The target was the hydrogenase maturation nickel metallochaperone HypA from Butyricicoccus.

Target sequence: MHEGAVCREILLIAERAAQQHGIRDITGITLAVGAQSCVNPAQLQFFFEIAKQGTQASHAVLTIEQDDTITGARQEFVRGIEGD

Starting minibinder sequence: EKYRIYFYNIEDPDDPDLVLILELSDDTFSLSLYNDDDDEIFSIKGPYAYYEEDDENIYLYFYSEELDDYGTLTAEIEDDDKLKLYDKDFIKIQ

Structure prediction before any mutation:
């Protein structure tokens, strides 16, 4: 999975979650990645810093956490969001 | 003017996986990511500014309607053919 596509998916999931919880200003997003993930964290952070601009996540900090308990084909999960 | 940076898959280092293109038009920029099928993954656009007193920088402005707020990214001019955004070098096309 390319980091750009993961980044776009993260933003879509975070925006949907923000809508469902009445959050207007997303200030934090936590992504869990498994041991089999092909994501480079530094490259994902770079794409995120660009892709978030102009969205309700433009103030958000992306936190990437390693979670070795993740199994199966999907290796990247939005664990949660924070905001106002 | 257009500038680009390629990102490569470790499996095929001679073929880029992704290309990020910065285009500067009259008074606007676009910054767009494409995959190897030329699909646009994301694109951001806005005005840019270049100031005579600060001739090594181009300022890219972004507006979030949801937040009613502006953000700014800075592209540093390295030479005639190169811009740096964060720690990434964008090379002029042609």

All structures and binding outcomes here were computational predictions, and none was measured.

The first round changed the binder's leucine 33 to glutamine and leucine 85 to serine. Leu33 had rested against target Phe47, while Leu85 had grazed target Phe46 and Ile50. Predicted binding was greatly reduced, and the starting design was kept. No reliable arrangement of the complex emerged, perhaps because these polar side chains suited the hydrophobic patch poorly.

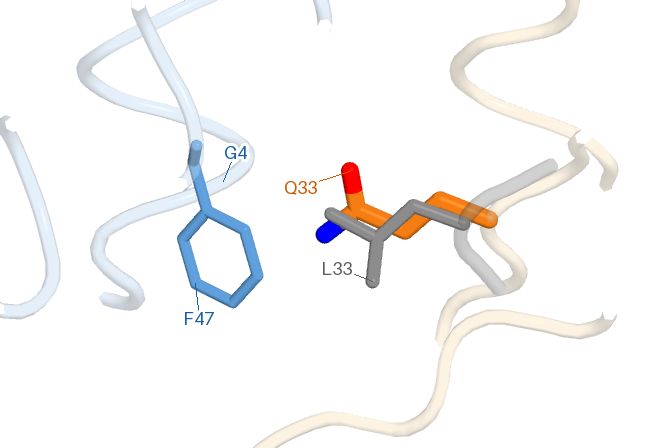
Leucine 33 (gray) to glutamine (orange) is overlaid on the earlier pose, with target Gly4 and Phe47 in blue. Each close-up shows one of several predicted models, with close polar atoms joined by dashes; the description keeps to bonds found in a majority of the models.

Round two changed leucine 20 to isoleucine and leucine 85 to alanine. Leu20 had packed against target Phe46, which Leu85 only brushed. The modelled interface deteriorated sharply, leaving no trustworthy pose, and both replacements were dropped. Shortening Leu85 was common to both rounds and might have loosened the packing, but it had not been tested alone.

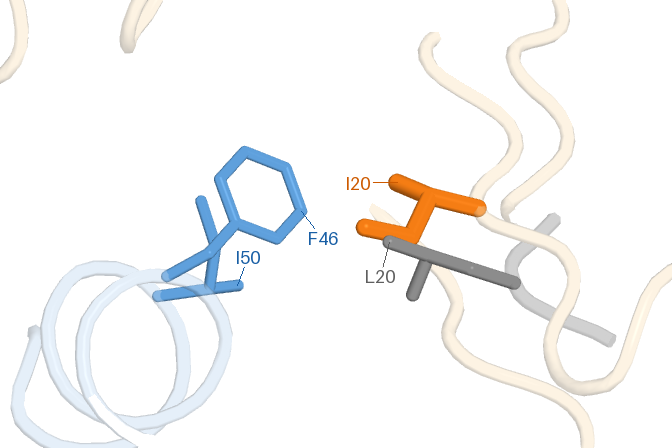
Leucine 20 to isoleucine is shown with target Phe46 and Ile50.

Round three changed only leucine's isomer at position 44, isoleucine 44 to leucine, where the binder had touched target Ile50. This was predicted to be deleterious and was discarded. The binder could not be placed confidently, suggesting that side-chain branching mattered here even with size and hydrophobicity preserved.

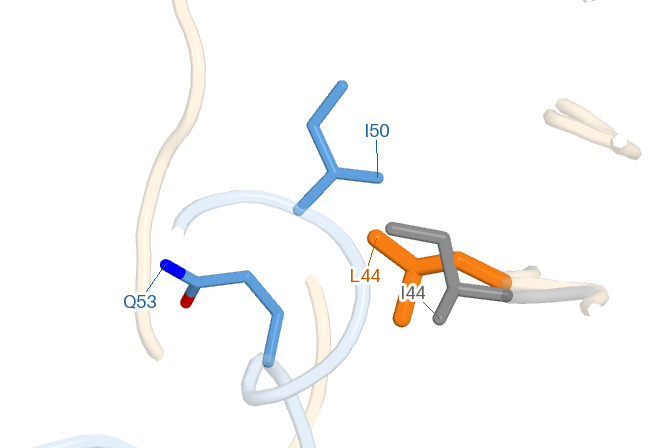
Isoleucine 44 to leucine is overlaid on the earlier pose beside target Ile50 and Gln53.

Round four paired asparagine 57 to serine with leucine 67 to isoleucine. Asn57 had no consistent target partner, whereas the loop residue Leu67 had met target Arg24, Asp25 and Gln56. The pair was predicted to destabilize the complex severely and was rejected. No dependable pose was found; branching nearer the backbone may have strained the loop.

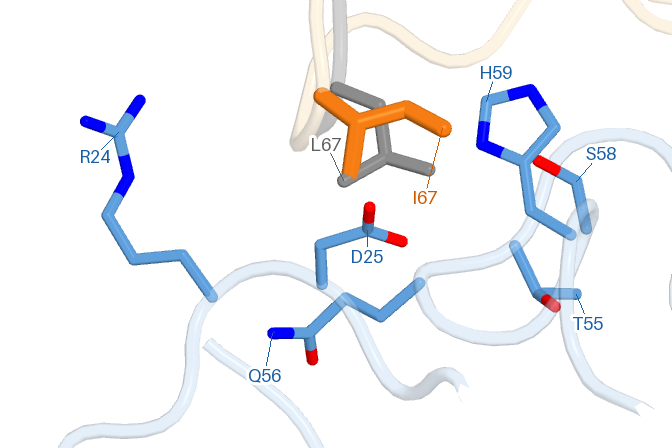
Leucine 67 to isoleucine appears near target Arg24, Asp25 and Gln56.

In round five, leucine 20 to isoleucine came with aspartate 69 to asparagine. Leu20 had touched target Phe46, and Asp69 had hydrogen-bonded to target His59. Predicted binding was again much reduced, with no credible pose, and neither was kept. Ile20 had now featured in two setbacks, hinting at an awkward shape, although losing the aspartate's charge could also have mattered.

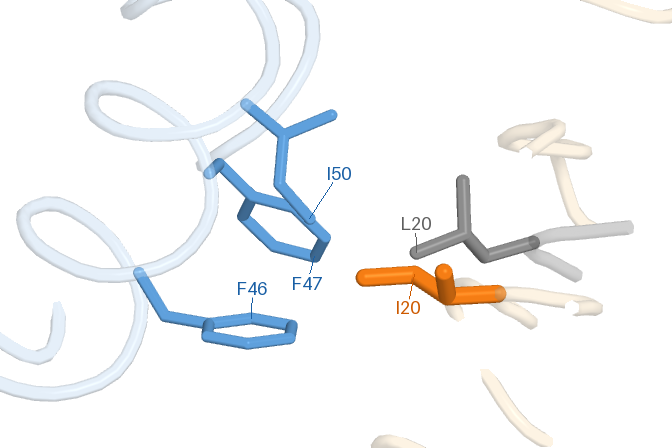
Leucine 20 to isoleucine is drawn with target Phe46, Phe47 and Ile50.

Round six tried leucine 20 to methionine, beside target Phe46, and leucine 67 to serine, beside target Arg24, Asp25 and Gln56. Predicted binding was essentially unchanged, so the starting design stayed. Met20 reached target Phe46, Phe47 and Ile50, and binder Phe90 also met Phe46. Ser67 made no lasting contact, and binder Ser64 lost its hydrogen bond to the target's Thr55 backbone. Broader packing by the flexible methionine may have offset those losses.

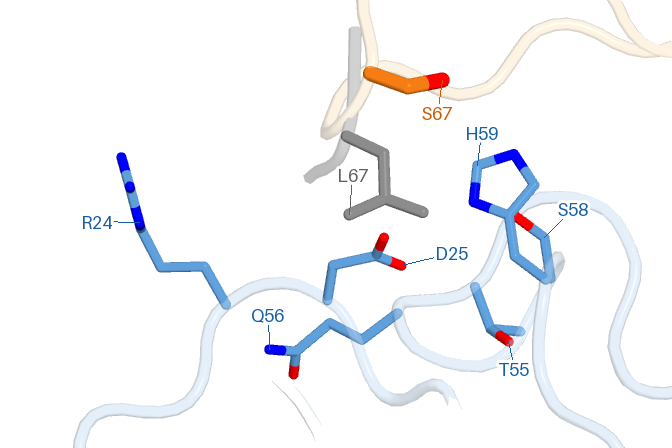
Leucine 67 to serine is shown with target Arg24, Asp25, Thr55 and Gln56.

Round seven changed tyrosine 86 to leucine and lysine 88 to tyrosine. Both original residues had leaned on target Phe46, and Tyr86 also on target Glu49. The combination was expected to hurt badly and was set aside. The pose was uncertain, but leucine plausibly offered less than a polar-tipped side chain beside the glutamate.

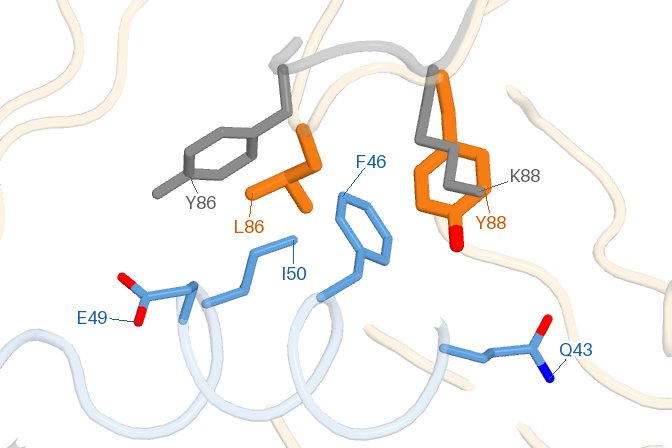
Tyrosine 86 to leucine and lysine 88 to tyrosine are overlaid on the earlier pose near target Phe46 and Glu49.

Round eight combined phenylalanine 62 to leucine with glutamate 66 to aspartate. Phe62 had contacted target Gln53, while Glu66 had touched target Gln56 and hydrogen-bonded through its own backbone to target Arg24. The modelled interface deteriorated greatly, and the pair was dropped. Without a reliable pose, the cause remained unclear.

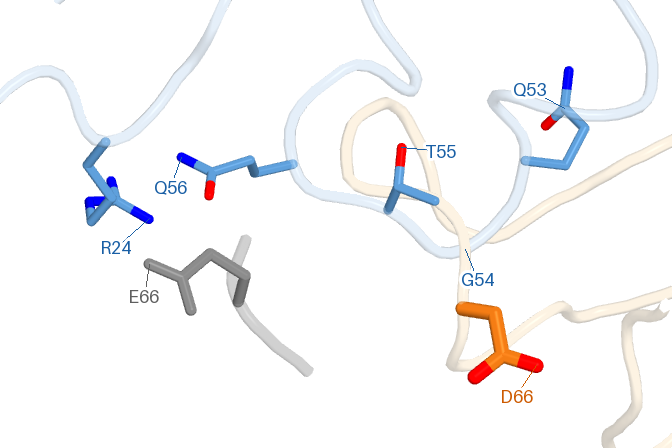
Glutamate 66 to aspartate is overlaid on the earlier pose near target Arg24 and Gln56.

Round nine changed leucine 33 to tyrosine, at a position that had touched target Phe47. The replacement was predicted to be neutral and was not adopted. Tyr33 kept that contact and added target Gly4, which binder Phe42 also reached, while binder Ile41 shifted from Gly4 to target Ala5. The ring apparently supplied hydrophobic surface much as leucine had, something glutamine would do poorly.

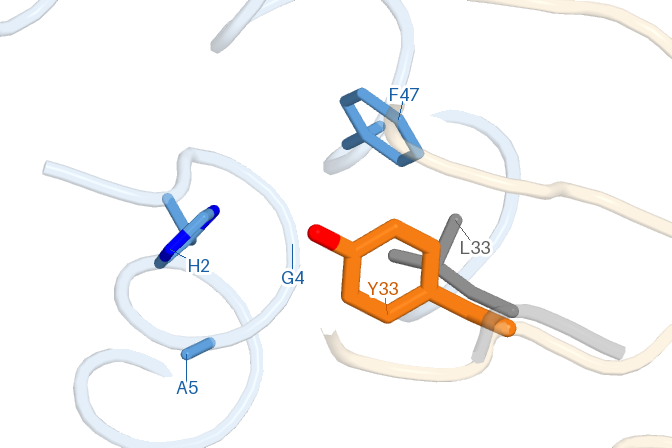
Leucine 33 to tyrosine appears with target Gly4, Ala5 and Phe47.

Round ten introduced phenylalanine 42 to leucine and lysine 88 to arginine. Phe42 had spanned target Phe47, Ile50 and Ala51, and Lys88 had lain against target Phe46. Predicted binding was sharply reduced, leaving the starting sequence as the best design so far. No convincing pose emerged, possibly because leucine could not cover what the ring had.

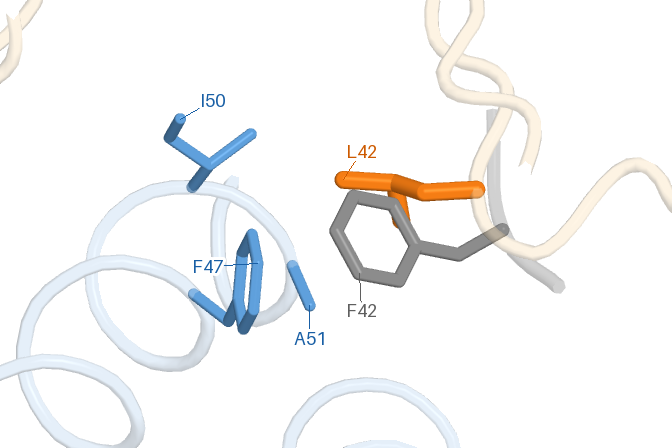
Phenylalanine 42 to leucine is overlaid on the earlier pose with target Phe47, Ile50 and Ala51.

Round eleven changed phenylalanine 62 to valine, where the ring had pressed against target Gln53. The modelled interface improved greatly, and this became the best design so far. Val62 still touched Gln53, so the contacts did not explain the gain. Valine is compact and favors strands, and it may have fitted this one better than phenylalanine or leucine.

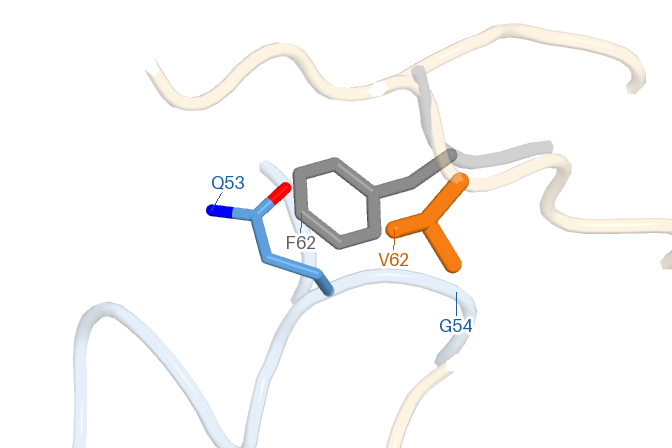
Phenylalanine 62 to valine is shown with target Gln53 and Gly54.

Round twelve added glutamate 66 to valine and glycine 71 to asparagine. Glu66 had engaged target Arg24 and Gln56, while Gly71 had scarcely reached target Gln53. The pair was predicted to be beneficial, and both were carried forward. Val66 preserved the glutamate's contacts, including the backbone hydrogen bond. Asn71 packed against Gln53 and hydrogen-bonded to it and to the target's Ser58 backbone. Elsewhere, binder Leu18 met target Met1, and binder Tyr86 lost a hydrogen bond to target Glu49. The new amide bonds offered a plausible explanation, though neither replacement was isolated.

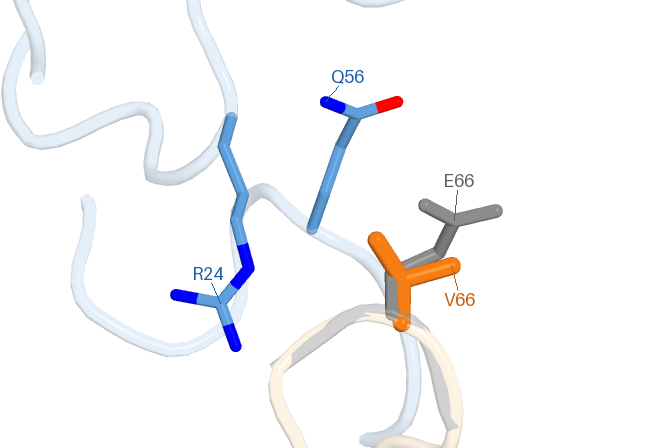
Glutamate 66 to valine is drawn beside target Arg24 and Gln56.

Round thirteen changed leucine 18 to glutamate and lysine 88 to tyrosine. Leu18 had touched target Met1 and Phe47, and Lys88 target Phe46. Predicted binding was improved, and both joined the best design so far. Glu18 met target His2 and hydrogen-bonded to the target's Gly4 backbone, despite the like charge of target Glu3 nearby. Tyr88 stayed on Phe46. Binder Asp17 and Ile41 picked up target His2 and Arg8, respectively, and Tyr86 regained its hydrogen bond. Glutamate may have suited the exposed backbone at the start of a target helix, or aromatic packing may have contributed. Tyr88's presence also cast suspicion on Leu86 in round seven, although the surrounding sequence differed.

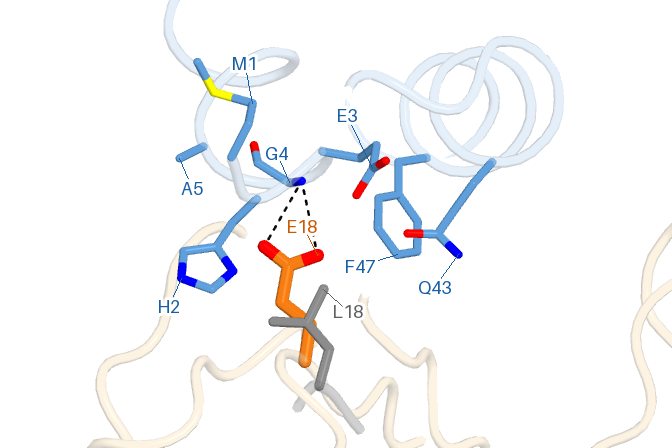
Leucine 18 to glutamate appears with target Met1, His2, Glu3, Gly4 and Phe47.

Round fourteen changed aspartate 39 to glutamate, at a loop position with no persistent target contact. Predicted binding was about the same, and aspartate was retained. Binder Leu20 gained contact with target Ile50, but Glu39 remained unengaged, probably explaining the indifference.

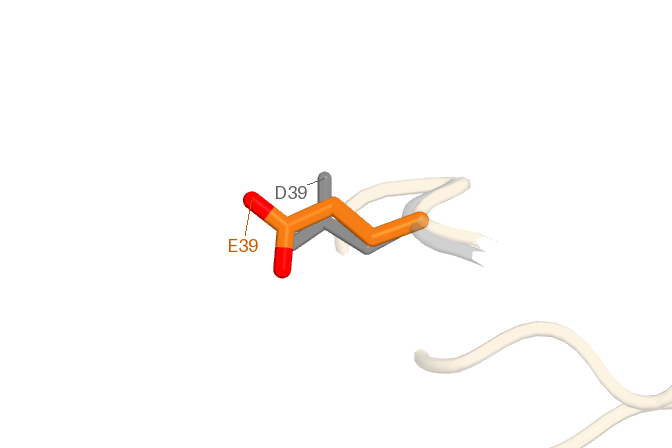
Aspartate 39 to glutamate is shown with no target residue near enough to draw.

Round fifteen paired glutamate 40 to lysine with phenylalanine 42 to asparagine. Glu40 had skimmed target Arg8, and Phe42 had covered target Phe47, Ile50 and Ala51. The pair was predicted to destabilize the complex greatly and was discarded. Lys40 found no steady partner, Asn42 kept only Ala51, and binder Ile41 lost target Gly4 and Arg8. As in round ten, removing the ring seemed the likely cause, though a positive charge near Arg8 could have contributed.

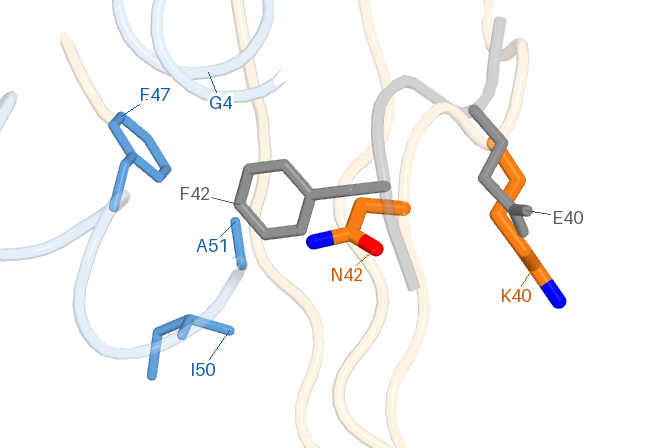
Glutamate 40 to lysine and phenylalanine 42 to asparagine appear with target Gly4, Phe47, Ile50 and Ala51.

Round sixteen changed aspartate 69 to glutamate and tyrosine 86 to lysine. Asp69 had touched and hydrogen-bonded to target His59; Tyr86 had done likewise with target Glu49 while contacting target Phe46. The combination was predicted to be neutral and was not kept. Glu69 retained the hydrogen bond, and Lys86 lay against Phe46 while forming a salt bridge with Glu49. Binder Asn71 traded its hydrogen bond to target Gln53 for others to target Gly54 and Ser58, and some packing shifted elsewhere. Gains and losses presumably balanced.

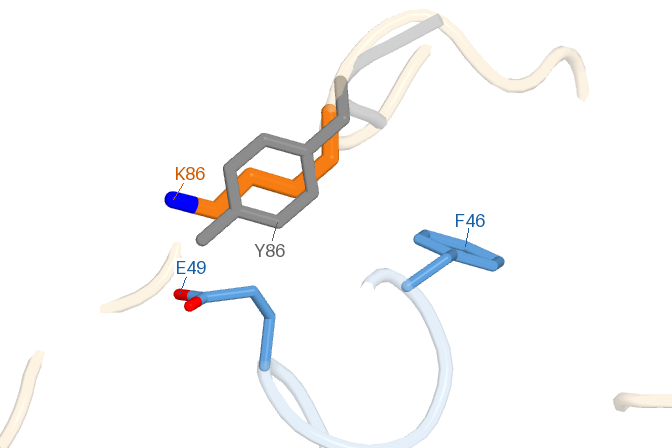
Tyrosine 86 to lysine is shown with target Phe46 and Glu49.

The overall best design came from round thirteen and carried Glu18, Val62, Val66, Asn71 and Tyr88. Its predicted binding was greatly improved over the start, with a confidently modelled interface.

Final sequence: EKYRIYFYNIEDPDDPDEVLILELSDDTFSLSLYNDDDDEIFSIKGPYAYYEEDDENIYLYVYSEVLDDYNTLTAEIEDDDKLKLYDYDFIKIQ

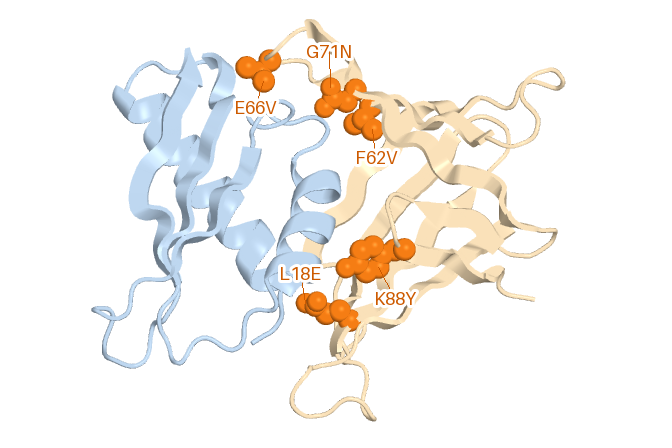
The final complex is shown with the target pale blue, the binder pale orange and the changed side chains as orange spheres.

The predictions favored a binder that covered the target's helical Phe46, Phe47 and Ile50 with hydrophobic side chains, here Phe7, Leu20, Leu31, Leu33, Phe42, Ile44, Leu85 and Tyr88. The clearest preferences were for isoleucine over leucine at binder position 44 and valine over phenylalanine at 62, both tested alone. Paired replacements suggested an aromatic ring at 42 and, at 86, a side chain able to lie on target Phe46 while offering a polar tip to target Glu49.

Around that patch, the favored design made hydrogen bonds from binder Glu18 to target Gly4, Ser64 to Thr55, the Val66 backbone to Arg24, Asp69 to His59, and Asn71 to Gln53 and Ser58. With the uncertainty of paired changes, the predictions argued against shrinking the binder's Phe42 or Leu85, and against glutamine at 33, leucine at 86 or isoleucine at 20 or 67.